Interviewer: How does a binder hold a site made largely of loops, where acidic side chains surround a few hydrophobic ones? That is the problem posed by this Knr4/Smi1-like domain-containing protein from Dysgonomonas.

The target sequence is: MTSPYHKFLELFRANEYKIKHGKKGVVKQEWIDYTEQELGFPLPDSYKWWSKEFEYFKVEDEYVKYVSPPENYNIADIDSLLYLYKSQTINSPLSQNELTILEEGEGDALYYFLIEPGLKGNEYKVFCRDYMNEDDDFYADDFFKFLEMKIHQMK

The starting minibinder, 91 residues long, is: LEILEEVKVDSVEELKAERDRMERVLEDLVRENPSVRDAKAKFLARLDQYIRTAEAVEDPAAREKLTKKIYQLARLRALRIIKDALEEAAQ

The predicted pose of the binder on its target:
């Protein structure tokens, strides 16, 4: 029986040649704890593990939004998960329960966790917001599936 | 260095006002950072297309929802152009 973490690591190793990523151990648990405190809701277990394991991914020249050290949260950085979230809260309800994790190149779409209390491991679904549609589209059941789909789209 | 703080946008007219504010900010940015001129031009042209799409939506609730979505995506794209210019200037 294979854990979701082991399955994701197999996917990563098979595709590492095309994934720009950071280093294990750069993101500290303290940074994650501060981020969750400021967000007011927990991050997915998979996302927290990914942050500590890899620091960041770039997919097609775009960062998956990453955890920053607390001292950098006043520095404007739209690739920082927490900075971006705090910069997009006035137009509720479209923004407060939506945690953006990737903007697609060329600006046509973005991807976000739809925040819902009580999910196992806080594994929020991922939705895609596109200019063309009135309603956002479901994209993936959880963060690992989201990354799998993005990795398979890369050339 | 203006960051384009988020404002409440409830109508196409408010979106148009924000589009014009983004244009002014990006014009200033291009004067200091000419390398993002093409990105600015492409962005504004596409934003103008999406504004026209929102104007064509007959249902007021659907139009408002699309307008807010367009604003969010446009603001994020404008912030991306600003970040790219500032990072290039710092090198």
């Amino acid at each position: 029986m294979t854990s979701p973490y082991h399955k994701f690591l197999e996917l990563f190793r098979a595709n590492e040649y095309k994934i720009k990523h950071g280093k294990k151990g750069v993101v500290k648990q303290e940074w994650i704890d501060y981020t969750e405190q400021e967000l007011g809701f927990p991050l997915p277990d998979s996302y927290k593990w990914w942050s500590k394991e890899f620091e960041y991914f770039k997919v097609e020249d775009e960062y998956v939004k990453y955890v920053s050290p607390p001292e950098n949260y006043n520095i404007a950085d739209i690739d920082s998960l927490l900075y971006l979230y705090k910069s997009q809260t006035i137009n509720s309800p479209l923004s407060q329960n939506e945690l953006t994790i990737l903007e697609e190149g060329e600006g046509d779409a973005l991807y976000y966790f739809l925040i819902e209390p009580g999910l196992k491991g806080n594994e929020y679904k991922v939705f895609c917001r596109d200019y063309m549609n009135e309603d956002d589209d479901f994209y993936a059941d959880d963060f690992f599936k989201f990354l799998e789909m993005k990795i398979h789209q890369m050339k | 260095l203006e960051i384009l703080e988020e404002v409440k946008v409830d109508s196409v007219e408010e979106l148009k006002a924000e589009r014009d504010r983004m244009e002014r900010v990006l014009e200033d940015l291009v004067r200091e950072n000419p390398s993002v001129r093409d990105a600015k031009a492409k962005f504004l042209a596409r934003l103008d297309q999406y504004i026209r799409t929102a104007e064509a939506v007959e249902d007021p609730a659907a139009r408002e929802k699309l307008t807010k979505k367009i604003y969010q995506l446009a603001r994020l794209r404008a912030l991306r152009i600003i970040k790219d210019a500032l990072e290039e200037a710092a090198q």

Designer: The structures and effects on binding here are a model's informed guesses, not measurements. The binder's N-terminal loop runs along target residues Q88 to N91. Its third helix lies across target I78, L110 and Y131, while basic side chains from its second and third helices reach for the surrounding acids.

Interviewer: The starting design is our reference. Binder L73, in helix 3, rests on target A109, L110 and Y131. Does binding rise after L73M?

Designer: No, predicted binding stays about flat, so leucine remains. Methionine keeps those contacts, reaches target R129 and D130, and makes a backbone hydrogen bond to Y131, while binder K69 loses its bond to target E134. The spot seems to accept either sizeable hydrophobic residue.

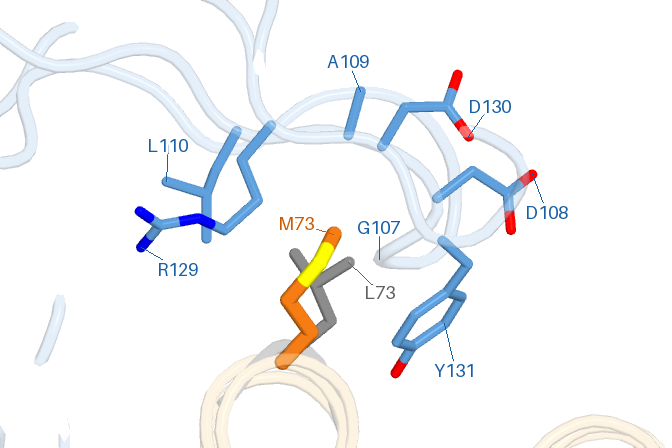
L73M beside target A109, L110, R129 and Y131, with the old side chain gray, the new one orange and target residues blue. In every panel, a dashed line is a polar contact in that particular model; a bond that most other predictions lack is treated as absent in the text.

Interviewer: In the binder's loop, I3 has no steady contact and V9 bonds through its backbone to target N91. In helix 3, K68 grazes target N91 and L94, and K69 touches R129, bonds to the N133 and E134 backbone and pairs with D136. Does I3Q+V9I+K68R+K69I leave binding intact?

Designer: Yes, and predicted binding improves, making this the reference. The pose shifts. Binder Q3 bonds to the target N74 backbone and touches A76, I9 and R68 lie against target N91, and I69 settles on target Y131, M132 and E134. Extra packing may outweigh the lost salt bridge, but no single mutation can take the credit.

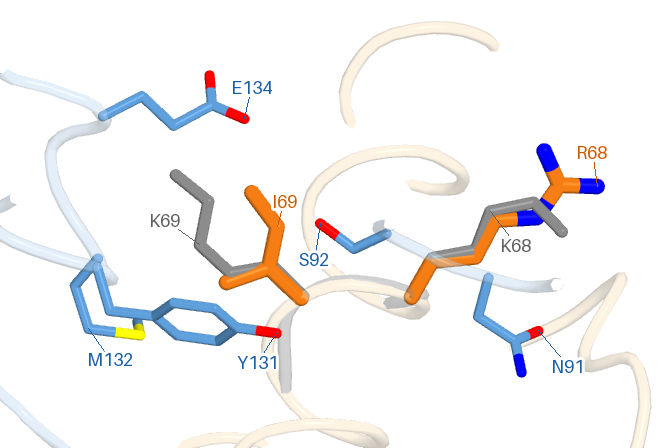
K69I and K68R near target N91, Y131, M132 and E134, with the old binder laid onto the new pose.

Interviewer: Binder E6, in the loop, touches target Q88 and I90 and hydrogen-bonds to N91 and the backbone from T89 to N91. Does E6P compromise binding?

Designer: Yes, the prediction is worse. Proline keeps only the contact with target I90. With neither a carboxylate nor a backbone NH, it probably cannot sustain that network of bonds.

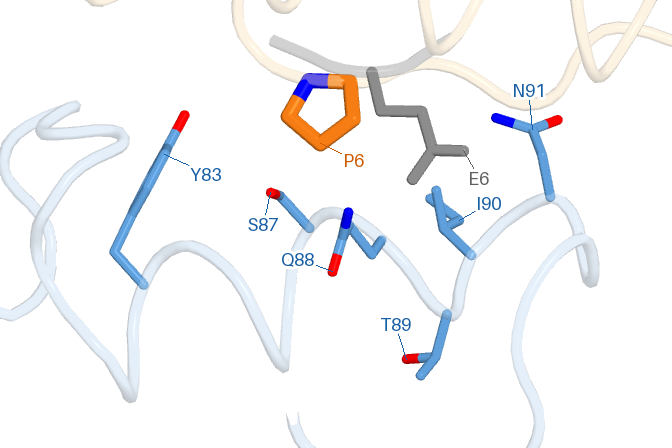
E6P alongside target Q88, T89, I90 and N91.

Interviewer: Binder K8 leans on target I90, and Y50, in helix 2, on target M132. In helix 3, R75 touches target S87 and bonds to its backbone, while R77 does likewise with E106 and pairs with D108. Does K8L+Y50L+R75A+R77H do anything to binding?

Designer: Yes, it greatly weakens predicted binding, and no reliable pose emerges. Removing three positive charges against an acidic target is a plausible cause, though this trial cannot separate the mutations.

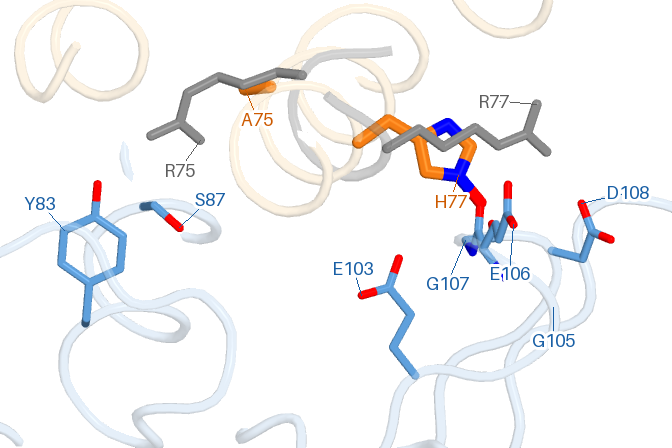
R77H and R75A with target S87, E106 and D108.

Interviewer: Binder L76, in helix 3, now sits against target Q88. Would the L76D variant outcompete the reference?

Designer: No, it is expected to lose. Aspartate hydrogen-bonds to target Q88 and touches I78, but it also lands beside target E103, where like charges probably repel.

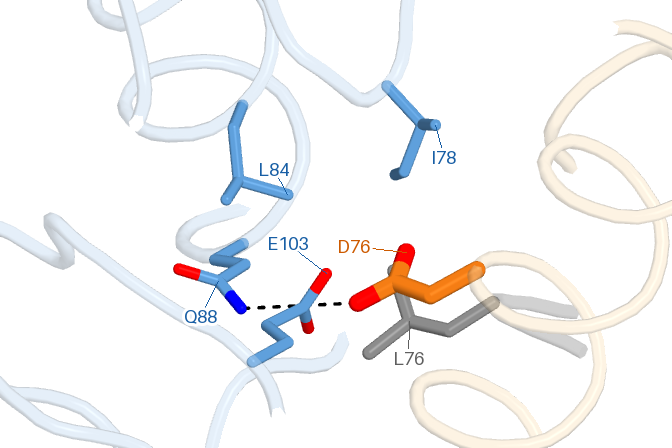
L76D among target I78, L84, Q88 and E103.

Interviewer: Binder E87, late in helix 3, hydrogen-bonds to target Y63. Does E87Q weaken or strengthen the grip?

Designer: It weakens the modelled grip considerably. Glutamine finds no steady partner, and the binder's E6 and L76 lose contacts with target T89 and Q88. A carboxylate accepts a tyrosine's hydrogen bond better than an amide does, but that hardly explains so large a drop.

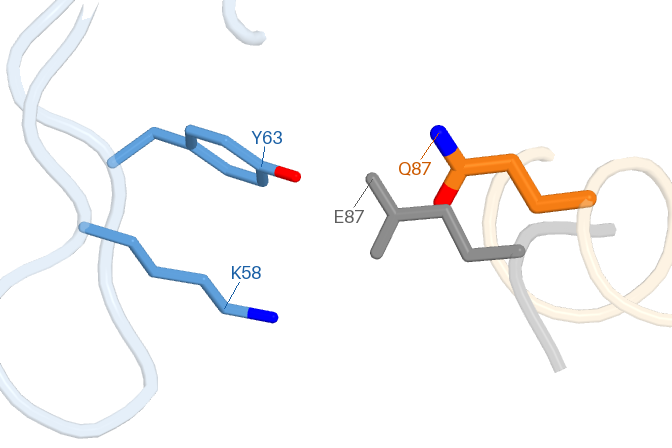
E87Q near target K58 and Y63.

Interviewer: Take binder R75 alone, with its packing and backbone bond at target S87. Does binding rise after R75L?

Designer: No, predicted binding falls sharply. Leucine makes no lasting contact, and binder E6 loses its hold on target Q88 and T89. Arginine's long reach and hydrogen-bond donors may steady this whole edge of the interface.

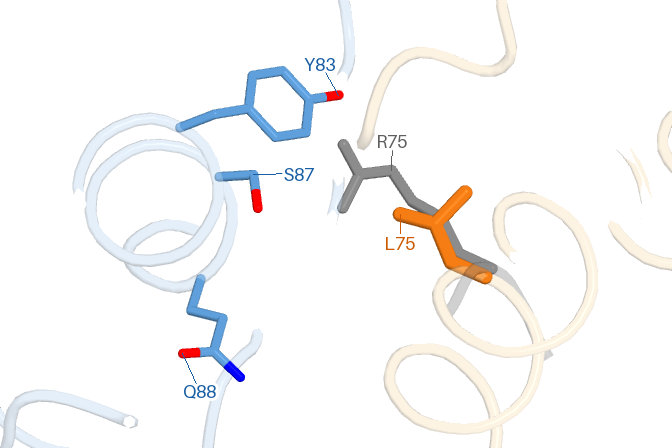
R75L with target Y83, S87 and Q88.

Interviewer: Binder R77 touches target E106, bonds to its backbone and pairs with D108. Does R77Q leave binding intact?

Designer: No, it impairs predicted binding. Glutamine still lies against target E106 but makes neither the hydrogen bond nor the salt bridge, which probably accounts for the loss in this design.

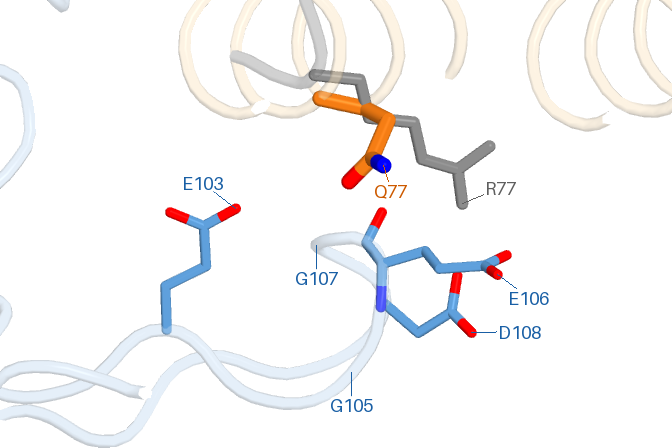
R77Q beside target E106, G107 and D108.

Interviewer: Binder L66, in helix 3, only brushes target M132. Does L66V compromise binding?

Designer: Yes, badly, according to the prediction. Valine has no steady contact, binder Y50 leaves target M132, and binder E6 loses contacts with target Q88 and I90. So light a touch does not explain this. Perhaps the shorter, beta-branched valine unsettles the helix or its packing within the binder.

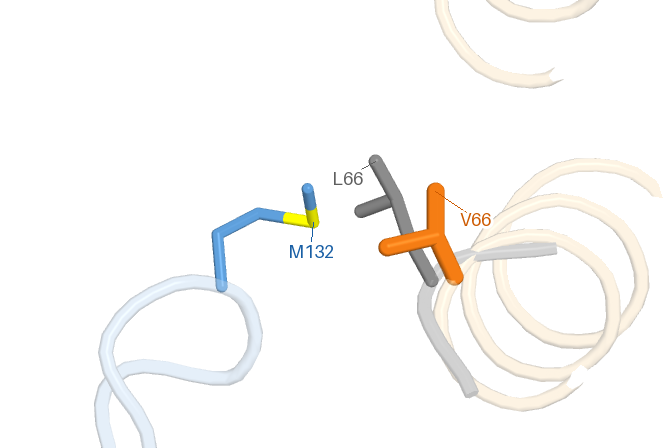
L66V opposite target M132.

Interviewer: Binder K8 rests on target I90. Does K8W do anything to binding?

Designer: Yes, it weakens computed binding, even though tryptophan covers both target I90 and N91. The contacts offer no explanation, but lysine's charge or flexibility may matter more than added surface.

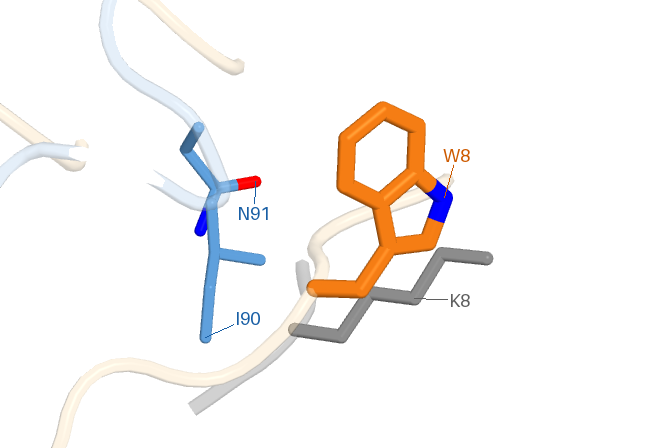
K8W against target I90 and N91.

Interviewer: Binder Y50 lies against target M132. Would the Y50K variant outcompete the reference?

Designer: Yes, it is predicted to, and it becomes the reference. Lysine pairs with target D108, bonds to the G107 backbone and lies along Y131. Its aliphatic stem and charged tip seem well suited to a border between aromatic and acidic residues. Binder Q72 also gains a bond to target Q88, although binder Q3 lets go of target N74 and A76.

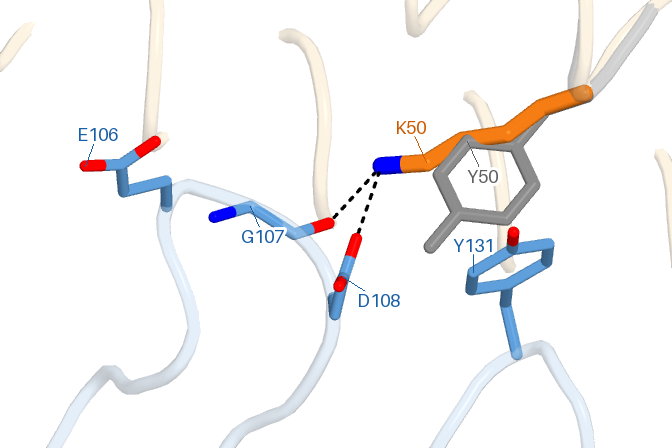
Y50K with target G107, D108 and Y131, with the old binder laid onto the new pose.

Interviewer: In this reference, binder R77 simply rests on target E106 and G107. Does R77Q weaken or strengthen the grip here?

Designer: It strengthens the predicted grip and is carried forward. Glutamine keeps both contacts, so they don't explain the gain. Earlier this mutation cost a salt bridge to target D108, but binder K50 now supplies one. Arginine may have become a redundant charge, crowding its positive neighbours.

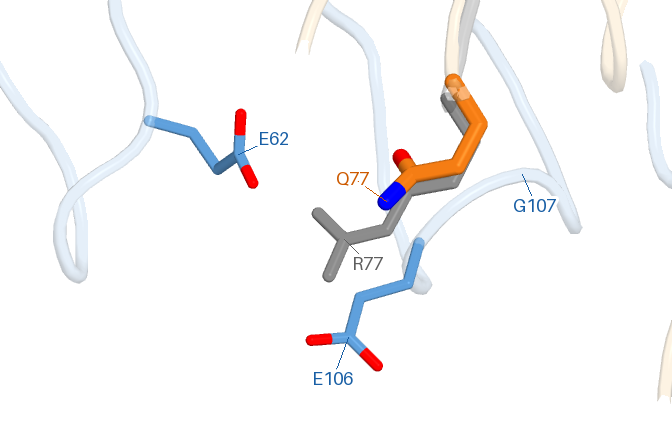
R77Q with target E62, E106 and G107.

Interviewer: Binder L73 now touches target G107 through L110, plus Y131. Does binding rise after L73A?

Designer: No, computed binding drops steeply. Alanine reaches only target G107 and Y131, and binder E6 loses several contacts. Since methionine was tolerated, the position probably needs enough hydrophobic bulk to fill the patch.

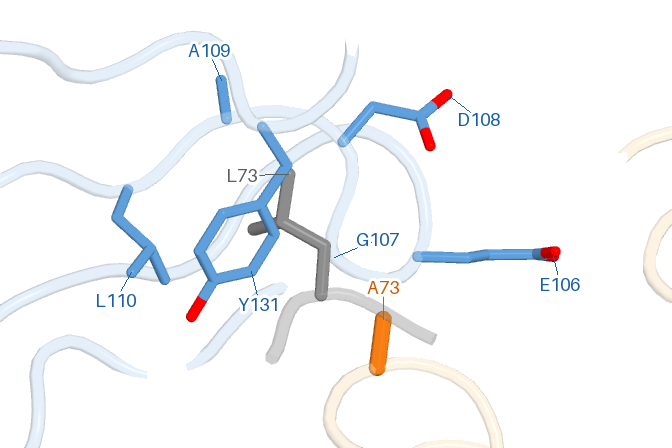
L73A facing target G107, A109, L110 and Y131.

Interviewer: Binder L76 currently nestles against target L84 and E103. Does L76T leave binding intact?

Designer: No, predicted binding suffers heavily. Threonine only skims target I78 and E103, and binder R46 loses its bond to the target G105 backbone. Both short, polar replacements fare worse than leucine, suggesting a need for nonpolar reach.

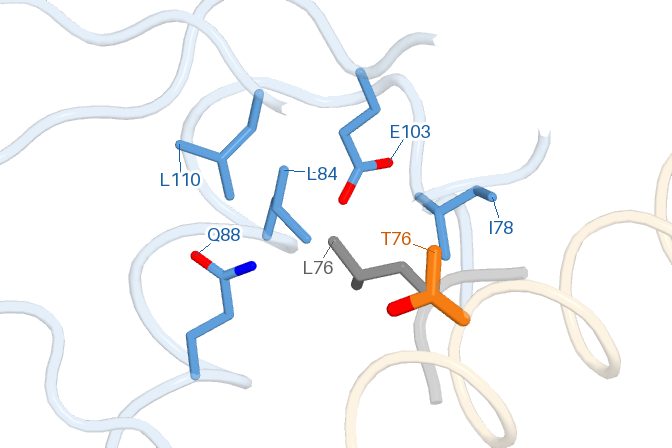
L76T among target I78, L84 and E103.

Interviewer: Binder K8 touches target I90, I9 bonds through its backbone to target N91, R68 rests on target P93, and Q77 on target E106 and G107. Does K8T+I9Q+R68Y+Q77E compromise binding?

Designer: Yes, the prediction is far worse, with no trustworthy pose. The set removes two positive charges and puts an acid near target E106. Electrostatics may be responsible, but no mutation can be singled out.

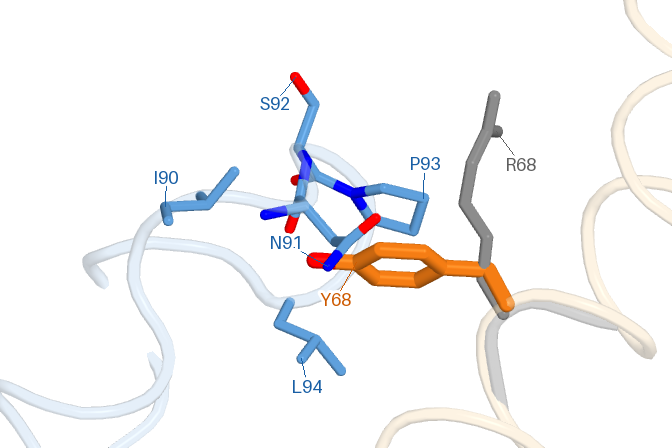
R68Y near target N91, P93 and L94, with the variant laid onto the earlier design's pose.

Interviewer: Binder Q72, in helix 3, hydrogen-bonds to target Q88 and R129 and touches L110. Does Q72Y do anything to binding?

Designer: Yes, it weakens modelled binding severely. Tyrosine lies against target N91, S92 and P93 instead, giving up both hydrogen bonds, and binder K65 loses its salt bridge to target D135. The ring is probably too bulky to bridge the partners that glutamine joins.

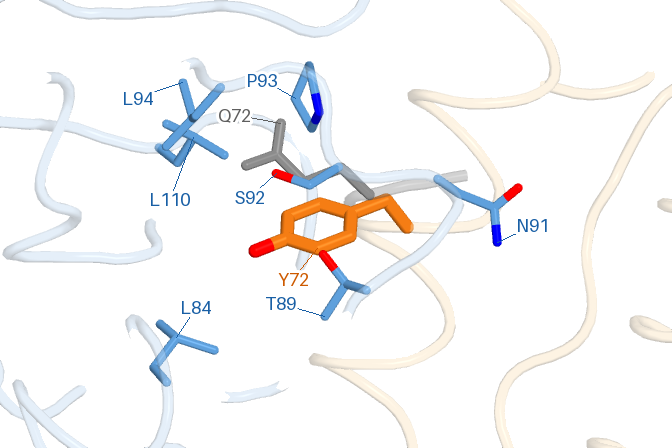
Q72Y with target N91, S92, P93 and L110.

Interviewer: Which design comes out best overall?

Designer: The one carrying I3Q+V9I+Y50K+K68R+K69I+R77Q. It is predicted to bind far better than the start, and its modelled interface is confident.

Its sequence is: LEQLEEVKIDSVEELKAERDRMERVLEDLVRENPSVRDAKAKFLARLDQKIRTAEAVEDPAAREKLTRIIYQLARLQALRIIKDALEEAAQ

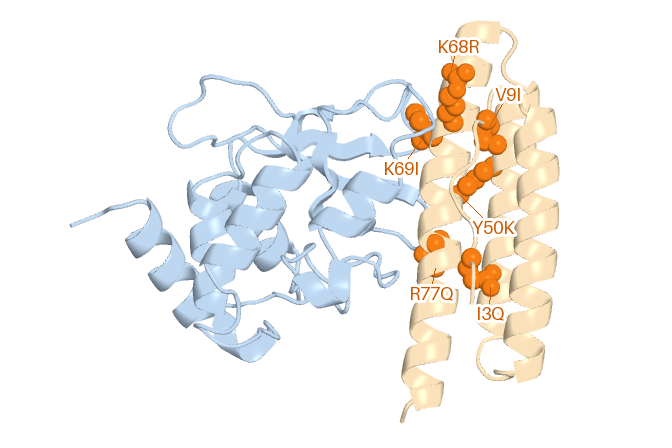
The whole final complex, with the target pale blue, the binder pale orange and side chains that differ from the start as orange spheres.

Interviewer: What does this target want from a binder?

Designer: The predictions favor a hydrophobic centre on helix 3, with leucine or methionine at binder position 73 over target A109, L110 and Y131, and leucine at 76 against target L84. Around it they favor particular hydrogen bonds: binder E6 to target T89 through N91, Q72 to target Q88 and R129, and R75 to the target S87 backbone. Binder K8, L66 and E87 are also worth keeping, for less clear reasons.

At the rim, they favor positive charges with acidic partners, above all binder K50 at target D108. Binder K42, R46, K65, R80 and K83 form salt bridges too, though none is tested by mutation. Position 77 prefers arginine when it pairs with target D108, and glutamine once K50 does. They disfavor shrinking the central hydrophobic residues, an acid beside target E103, proline at binder position 6, aromatic rings at 8 or 72, and removing several positive charges together.